Biochemist: The target is a SprT-like domain-containing protein from an unclassified Septimatrevirus: MLTKLRNYRTIVAYKKGVSTMQHPDDVQYFERLRAIGFEIAKANNIRCLVIEPKRRAGGAYGLAYLSECRISIEVRGKELMRDGGEWAKNRYRHACNLHTLAHELAHLQEHQTHGKTGHGPRFRTYETALLAAVMQLDATSPH

The starting binder is a nanobody: EVQLVESGGGVVQPGGSLRLSCVASRIDVSDDWMAWYRQTPGNQRDWLATIFPSGGTVYADSVKGRFTVSRDNAKNTVYLQMNSLRPEDTALYYCRDFDYGYWGQGTLVTVSS

A model of the two together, with the target as the first chain:
């Protein structure tokens, strides 16, 4: 069962890395997100069998496949300055990507614990706890 | 290049208060996750608090109710108000941005009687 669309925004990046796995660095970056996600899932007793890149589709930046214990994450890139502004050294909206990861894992957790999931206060409690765990874990993996 | 400069650390007695500041350059603190961490010698950095672009905040259990993160967008500055300080709060305190991944150099807080 797929969750409803949660975070839809059009991310426009300068031709590369905007929403898909188009560069070898994107694969390495995604493996970092995947490792964080599996570690968080293990630490919180969340059954998560697959963390995969999401292909661009209308709407959500992430999806949770509840019956399959699977999540997909759209890697969001940084907008590139076209008007002579300074080029960003980091090609990813890392905060957004971590948020999406925690958000989809929270859906798995809420569903596995209570038999359903949404965006009510109970979901936000799970999401907040997973965000905290992500922030701590990411601090030990410098860029 | 992005710079994060913490200040406001010092020596304070248990039960005291301090306010730390983090002045950012070349990023907009209102458009990123801005967070405070602390580190004691020989240990990993511990996350304390984050302020989101929305103004929402989240805290580690160890500081919830005692520490408050806030920001002043006009000054591009993030604050950590620390109340009811304890000896175990003695640490080097860091400001961090998530999108660019920069850390400040830290400001030392010592809580001792």
């Amino acid at each position: 069962m797929l969750t409803k669309l949660r975070n839809y925004r059009t991310i426009v990046a300068y031709k590369k890395g905007v929403s898909t796995m188009q560069h070898p660095d994107d694969v390495q970056y995604f493996e970092r997100l995947r490792a964080i996600g599996f570690e968080i899932a293990k630490a919180n007793n969340i059954r998560c069998l697959v963390i995969e890149p999401k292909r661009r589709a209308g709407g959500a930046y992430g999806l949770a496949y509840l019956s399959e214990c699977r999540i997909s994450i759209e890697v969001r890139g940084k907008e590139l300055m076209r008007d002579g502004g300074e080029w960003a050294k980091n090609r990813y909206r890392h905060a957004c990507n971590l948020h999406t990861l925690a958000h989809e894992l929270a859906h798995l957790q809420e569903h596995q614990t209570h038999g359903k999931t949404g965006h009510g206060p109970r979901f936000r409690t799970y999401e907040t706890a997973l965000l905290a765990a992500v922030m701590q874990l990411d601090a030990t993996s410098p860029h | 290049e992005v710079q994060l400069v913490e200040s406001g650390g010092g020596v304070v007695q248990p039960g005291g208060s301090l306010r730390l500041s983090c002045v950012a350059s070349r990023i907009d603190v209102s458009d990123d996750w801005m967070a405070w961490y602390r580190q004691t010698p020989g240990n990993q950095r511990d996350w304390l608090a984050t302020i989101f672009p929305s103004g929402g905040t989240v805290y580690a259990d160890s500081v919830k109710g005692r520490f408050t993160v806030s920001r002043d967008n006009a000054k591009n500055t993030v604050y950590l108000q620390m109340n009811s300080l304890r000896p175990e709060d003695t640490a080097l305190y860091y400001c961090r941005d998530f999108d660019y991944g920069y850390w400040g150099q830290g400001t030392l807080v010592t809580v001792s009687s």

Where does it sit?

Structural biologist: On a mostly helical surface spanning target H94 to H99 and T128 to T140, beside a loop carrying R93. Numbering each chain sequentially, binder W33 and F98 lie against target A95, L98 and M135, while binder D99 pairs with target R93. Every structure and outcome here is computed, not measured in an assay. Each trial modifies the best design so far, the reference.

Biochemist: Does V58N, in the binder's CDR2, strengthen or weaken the complex?

Structural biologist: It is predicted to weaken it greatly. Valine rests on target T128 and M135; with asparagine, no reliable pose emerges. A polar amide probably suits that greasy contact poorly.

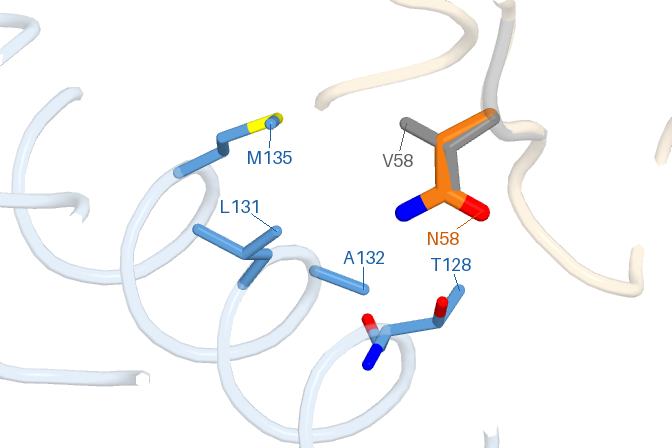
V58N near target T128 and M135, with the old side chain gray, the new one orange and target residues blue. Here and below, any dashes link polar atoms that lie close in one sampled model; the text counts only contacts that most of the models share.

Biochemist: Hypothetically, would F98V in CDR3 make binding worse or better?

Structural biologist: Much worse, as modelled. The ring spans target A95, L98 and M135. Valine is presumably too short to do so, and the placement becomes uncertain.

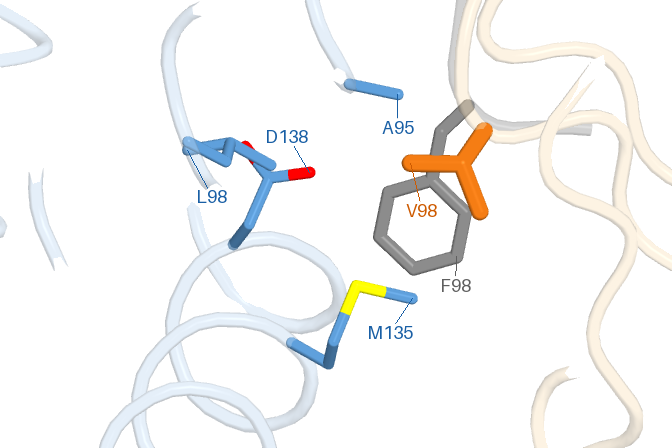
F98V with target A95, L98 and M135.

Biochemist: Is Y100N, also in CDR3, expected to enhance or reduce affinity?

Structural biologist: Expected to reduce it sharply, leaving no dependable pose. Tyrosine only grazes target K78 and N90, so its contacts don't explain this.

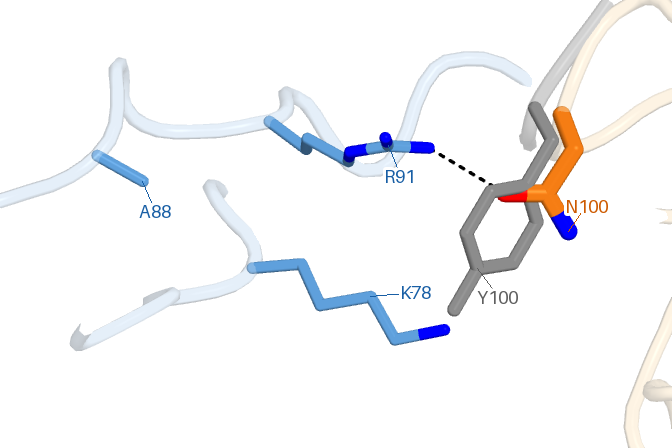
Y100N with target K78, A88 and R91.

Biochemist: Does neighboring D99F strengthen or weaken the complex?

Structural biologist: The prediction is far weaker, without a settled pose. Aspartate forms a salt bridge with target R93 and hydrogen bonds to the backbone of H94 and A95. Phenylalanine's side chain can do neither.

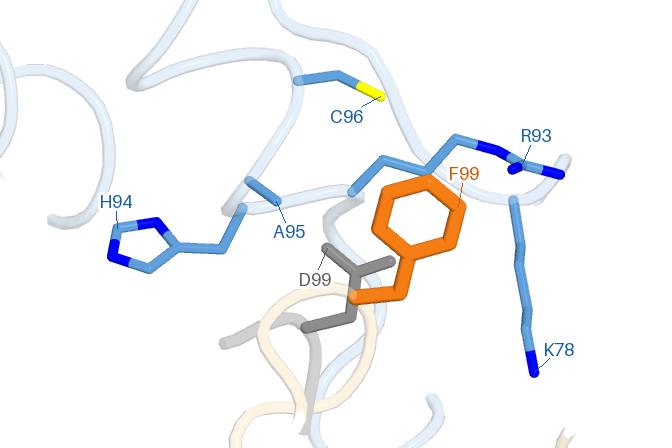
D99F with target R93, H94 and A95.

Biochemist: Would D31Y in CDR1, with R96I and G101R in CDR3, bind worse or better?

Structural biologist: Much worse, by prediction, and the pose is unresolved. Binder D31 brushes target R93, and G101 has no steady partner. Losing binder R96's salt bridge to target D138 may matter, but no change is isolated.

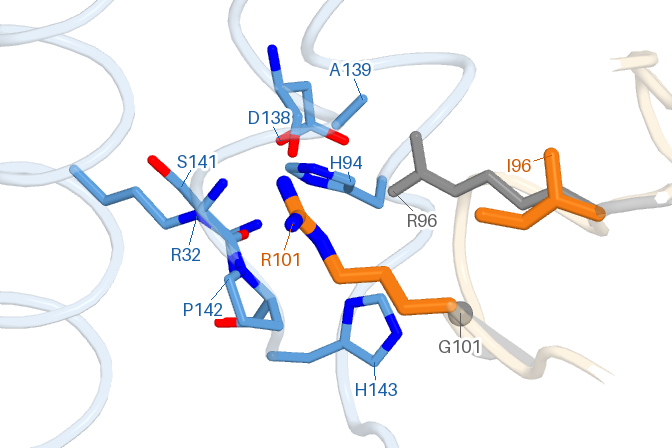
G101R and R96I with target R32, H94 and D138.

Biochemist: Should W33Y in CDR1, F52L in CDR2 and G101R enhance or reduce affinity?

Structural biologist: Expected to enhance it greatly. The binder shifts. Y33 gives up tryptophan's contacts with target L98, L131 and M135, but touches C96 and hydrogen bonds to H99. Position 52 moves from target M135 to L131, while R101 skims the target loop. Framework hydrogen bonds to target M135 and Q136 disappear. Smaller residues at 33 and 52 may allow a better fit, though credit is shared. This becomes the reference.

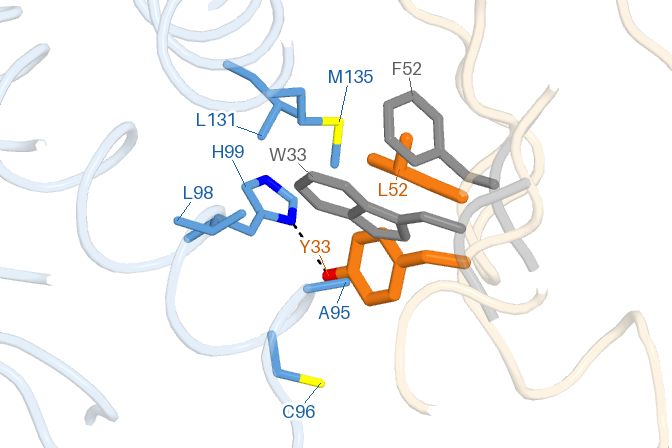
W33Y and F52L with target C96, H99, L131 and M135.

Biochemist: On this background, does Y100N strengthen or weaken the complex?

Structural biologist: It is predicted to strengthen it, and is kept. Either residue just grazes target N90. Binder D99 gains contact with target H94 but loses its R93 salt bridge. The contacts don't clearly explain the gain; this change evidently depends on its background.

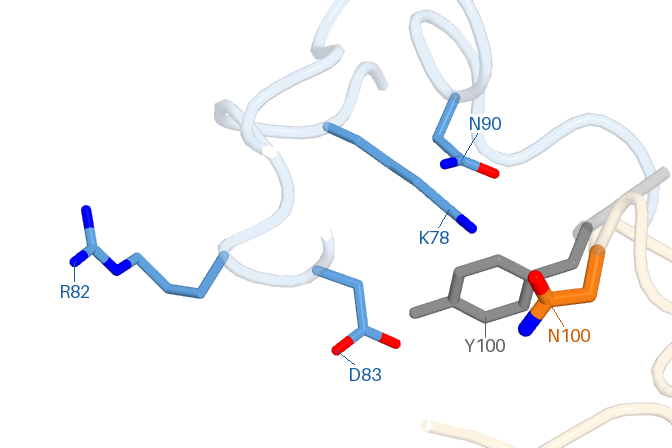
Y100N with target K78, R82, D83 and N90.

Biochemist: Would Y33W, Y59F in CDR2, and D99N make binding worse or better?

Structural biologist: Much worse, as computed. Tryptophan loses the hydrogen bond to target H99, and the pose shifts, taking binder L52 and V58 off target L131. F59 loses a faint touch on target A132. N99 keeps the backbone hydrogen bonds, so those alone seem insufficient.

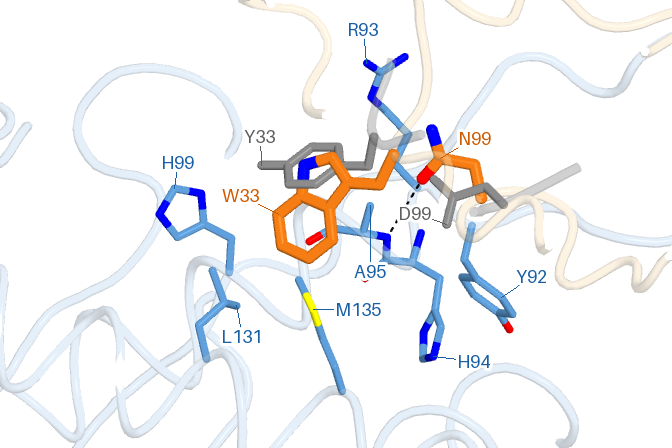
D99N and Y33W with target H94, A95 and H99.

Biochemist: Are T50N in CDR2, L52Y and R101Y expected to enhance or reduce affinity?

Structural biologist: Expected to reduce it greatly. N50 retains little of threonine's contact with target M135. In a shifted pose, Y52 leaves target L131 and takes over Y33's hydrogen bond to H99, while Y101 meets target H94. The new contacts apparently don't compensate.

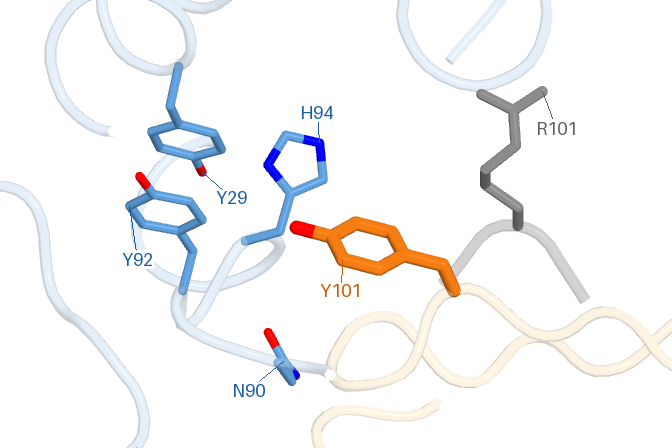
R101Y with target N90, Y92 and H94.

Biochemist: Do S30G and D32E in CDR1, with F98Y, strengthen or weaken the complex?

Structural biologist: They strengthen it in the prediction, and all are carried forward. Y98 keeps the ring's contacts and adds a hydrogen bond to target D138. That is the likeliest cause, though not isolated: position 30 has no steady partner, and E32 merely brushes target R93.

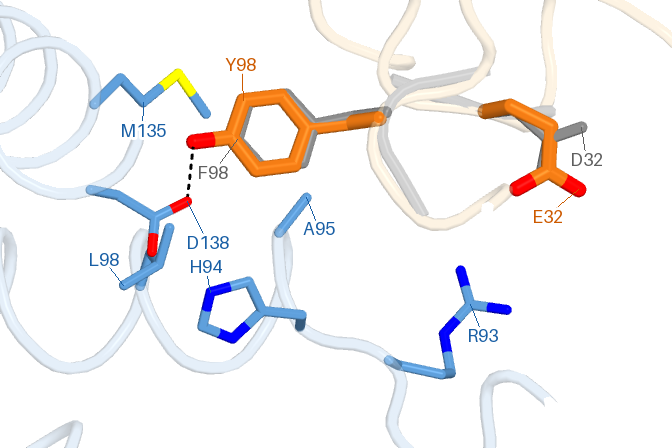
F98Y and D32E with target R93, L98, M135 and D138.

Biochemist: Would D97Q, D99K and R101N, all in CDR3, bind worse or better?

Structural biologist: Worse, as modelled. Position 97 makes no steady contact either way. K99 loses aspartate's hydrogen bonds, perhaps repelled by target R93. N101 leaves target K89, and binder Y98 loses hold of target L98 and D138.

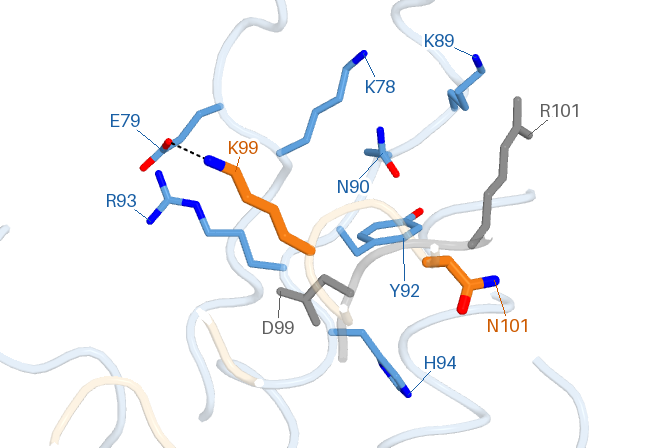
D99K and R101N with target K89, R93 and H94.

Biochemist: Should E32T, D99Y and N100S enhance or reduce affinity?

Structural biologist: A large reduction is expected, with no trustworthy pose. Binder E32 and N100 make little contact, so suspicion falls on a bulky ring replacing aspartate beside the target backbone.

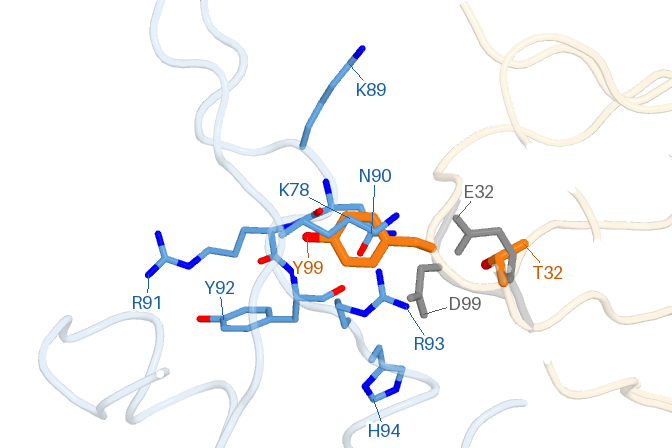
D99Y and E32T with target R93 and H94.

Biochemist: Do V58I, Y98M and D99F strengthen or weaken the complex?

Structural biologist: They are predicted to weaken it severely, leaving the placement uncertain. Position 58 grows beside target L131, and the side chains bonding to target D138, H94 and A95 are gone. D99F was damaging alone earlier, so the others are hard to judge.

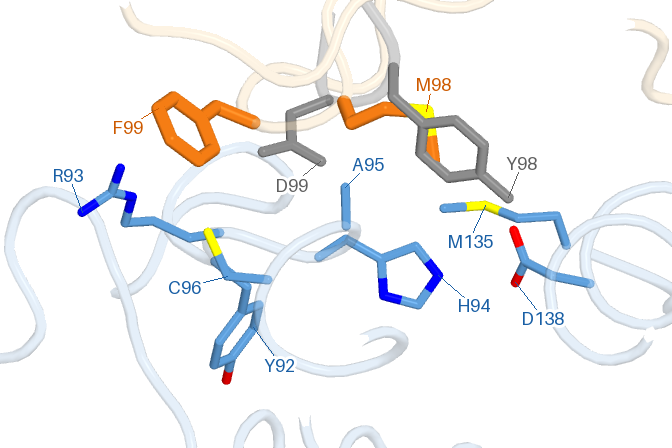
D99F and Y98M with target H94, A95 and D138.

Biochemist: Would D97I, Y98F and D99V make binding worse or better?

Structural biologist: Far worse, by prediction. The binder shifts, F98 loses target L98 and D138, and V99 only skims target N90. I97 finds no partner. Greasy side chains seem poor substitutes for those hydrogen bonds.

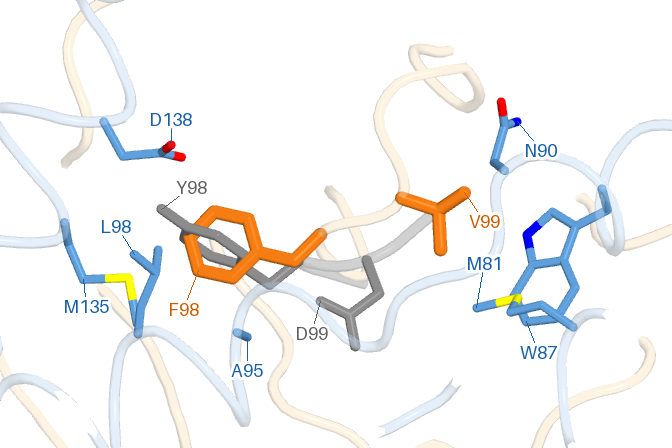
Y98F and D99V with target N90, L98 and D138.

Biochemist: Are Y33E, Y98F and D99E expected to enhance or reduce affinity?

Structural biologist: Expected to reduce it sharply; no convincing pose remains. The ring against target H99 and the hydroxyl facing D138 both go. E99 keeps the charge but is longer, and its own effect can't be separated.

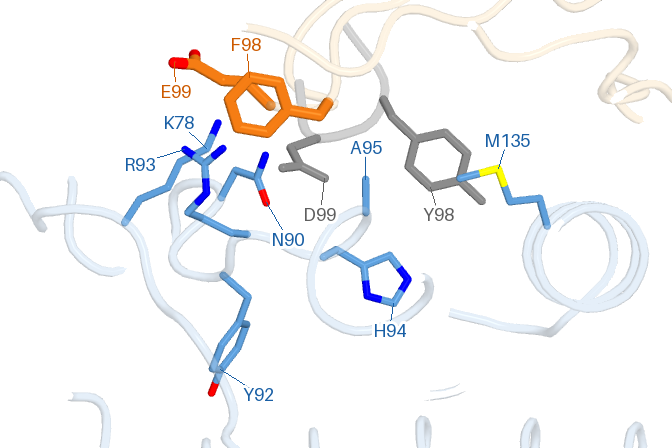
D99E and Y98F with target R93, H94 and A95.

Biochemist: Do Y33F, Y98F and R101G strengthen or weaken the complex?

Structural biologist: The computed complex is much weaker. Both rings stay packed, but their hydrogen bonds to target H99 and D138 vanish. That suggests the hydroxyls matter, although G101 also loses target K89.

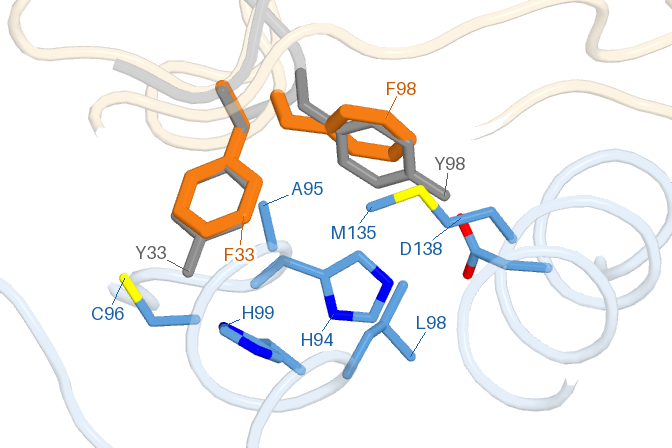
Y98F and Y33F with target H99, M135 and D138.

Biochemist: Would Y33L alone bind worse or better?

Structural biologist: Much worse, as modelled, with no reliable pose. Leucine cannot hydrogen bond to target H99, and probably covers A95 and C96 less well than a flat ring.

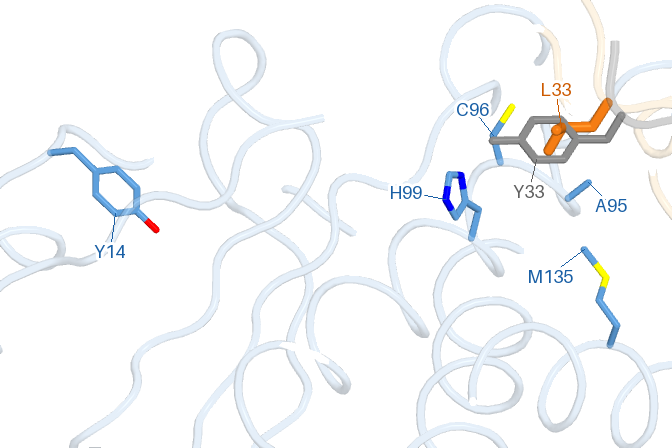
Y33L with target A95, C96 and H99.

Biochemist: Is V58M expected to enhance or reduce affinity?

Structural biologist: Expected to reduce it greatly. Valine touches target T128, L131 and A132; methionine keeps only L131 as the binder shifts. Taken with asparagine's result, this suggests the spot needs compactness as well as nonpolar character.

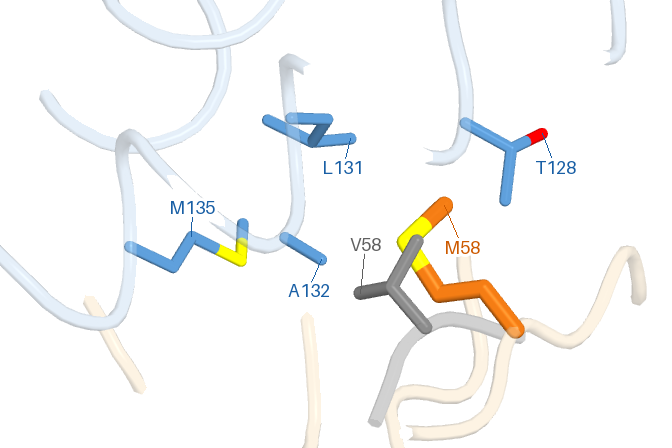
V58M with target T128, L131 and A132.

Biochemist: Which design is best overall?

Structural biologist: The one carrying S30G, D32E, W33Y, F52L, F98Y, Y100N and G101R, with a confident modelled interface and far better predicted binding than the start: EVQLVESGGGVVQPGGSLRLSCVASRIDVGDEYMAWYRQTPGNQRDWLATILPSGGTVYADSVKGRFTVSRDNAKNTVYLQMNSLRPEDTALYYCRDYDNRYWGQGTLVTVSS

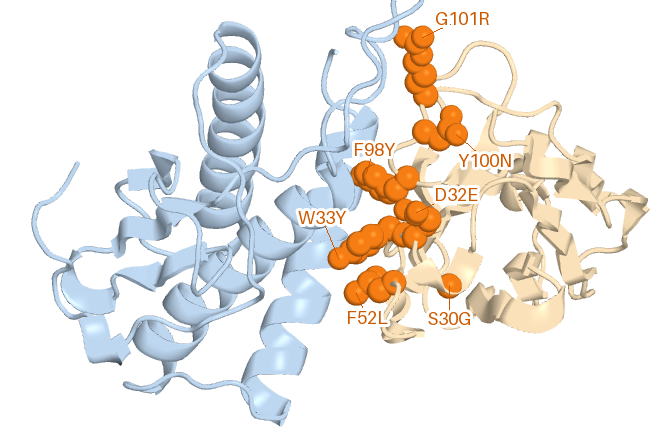
The final complex, target pale blue and binder pale orange, with side chains that differ from the start as orange spheres.

Biochemist: What does this target want from a binder?

Structural biologist: The predictions favor two tyrosines that both pack and hydrogen bond: binder Y33 against target A95, C96 and H99, and binder Y98 across target A95, L98 and M135, reaching D138. They favor aspartate at binder 99, a short acceptor for the target backbone at H94 and A95. Compact, nonpolar L52 and V58 cover target L131, while binder W47 and T50 rest on M135.

They disfavor replacing D99, swapping either ring for an aliphatic side chain, removing both hydroxyls, or putting a polar or long residue at 58. Lightly contacting positions such as binder 100 need judging afresh in each background.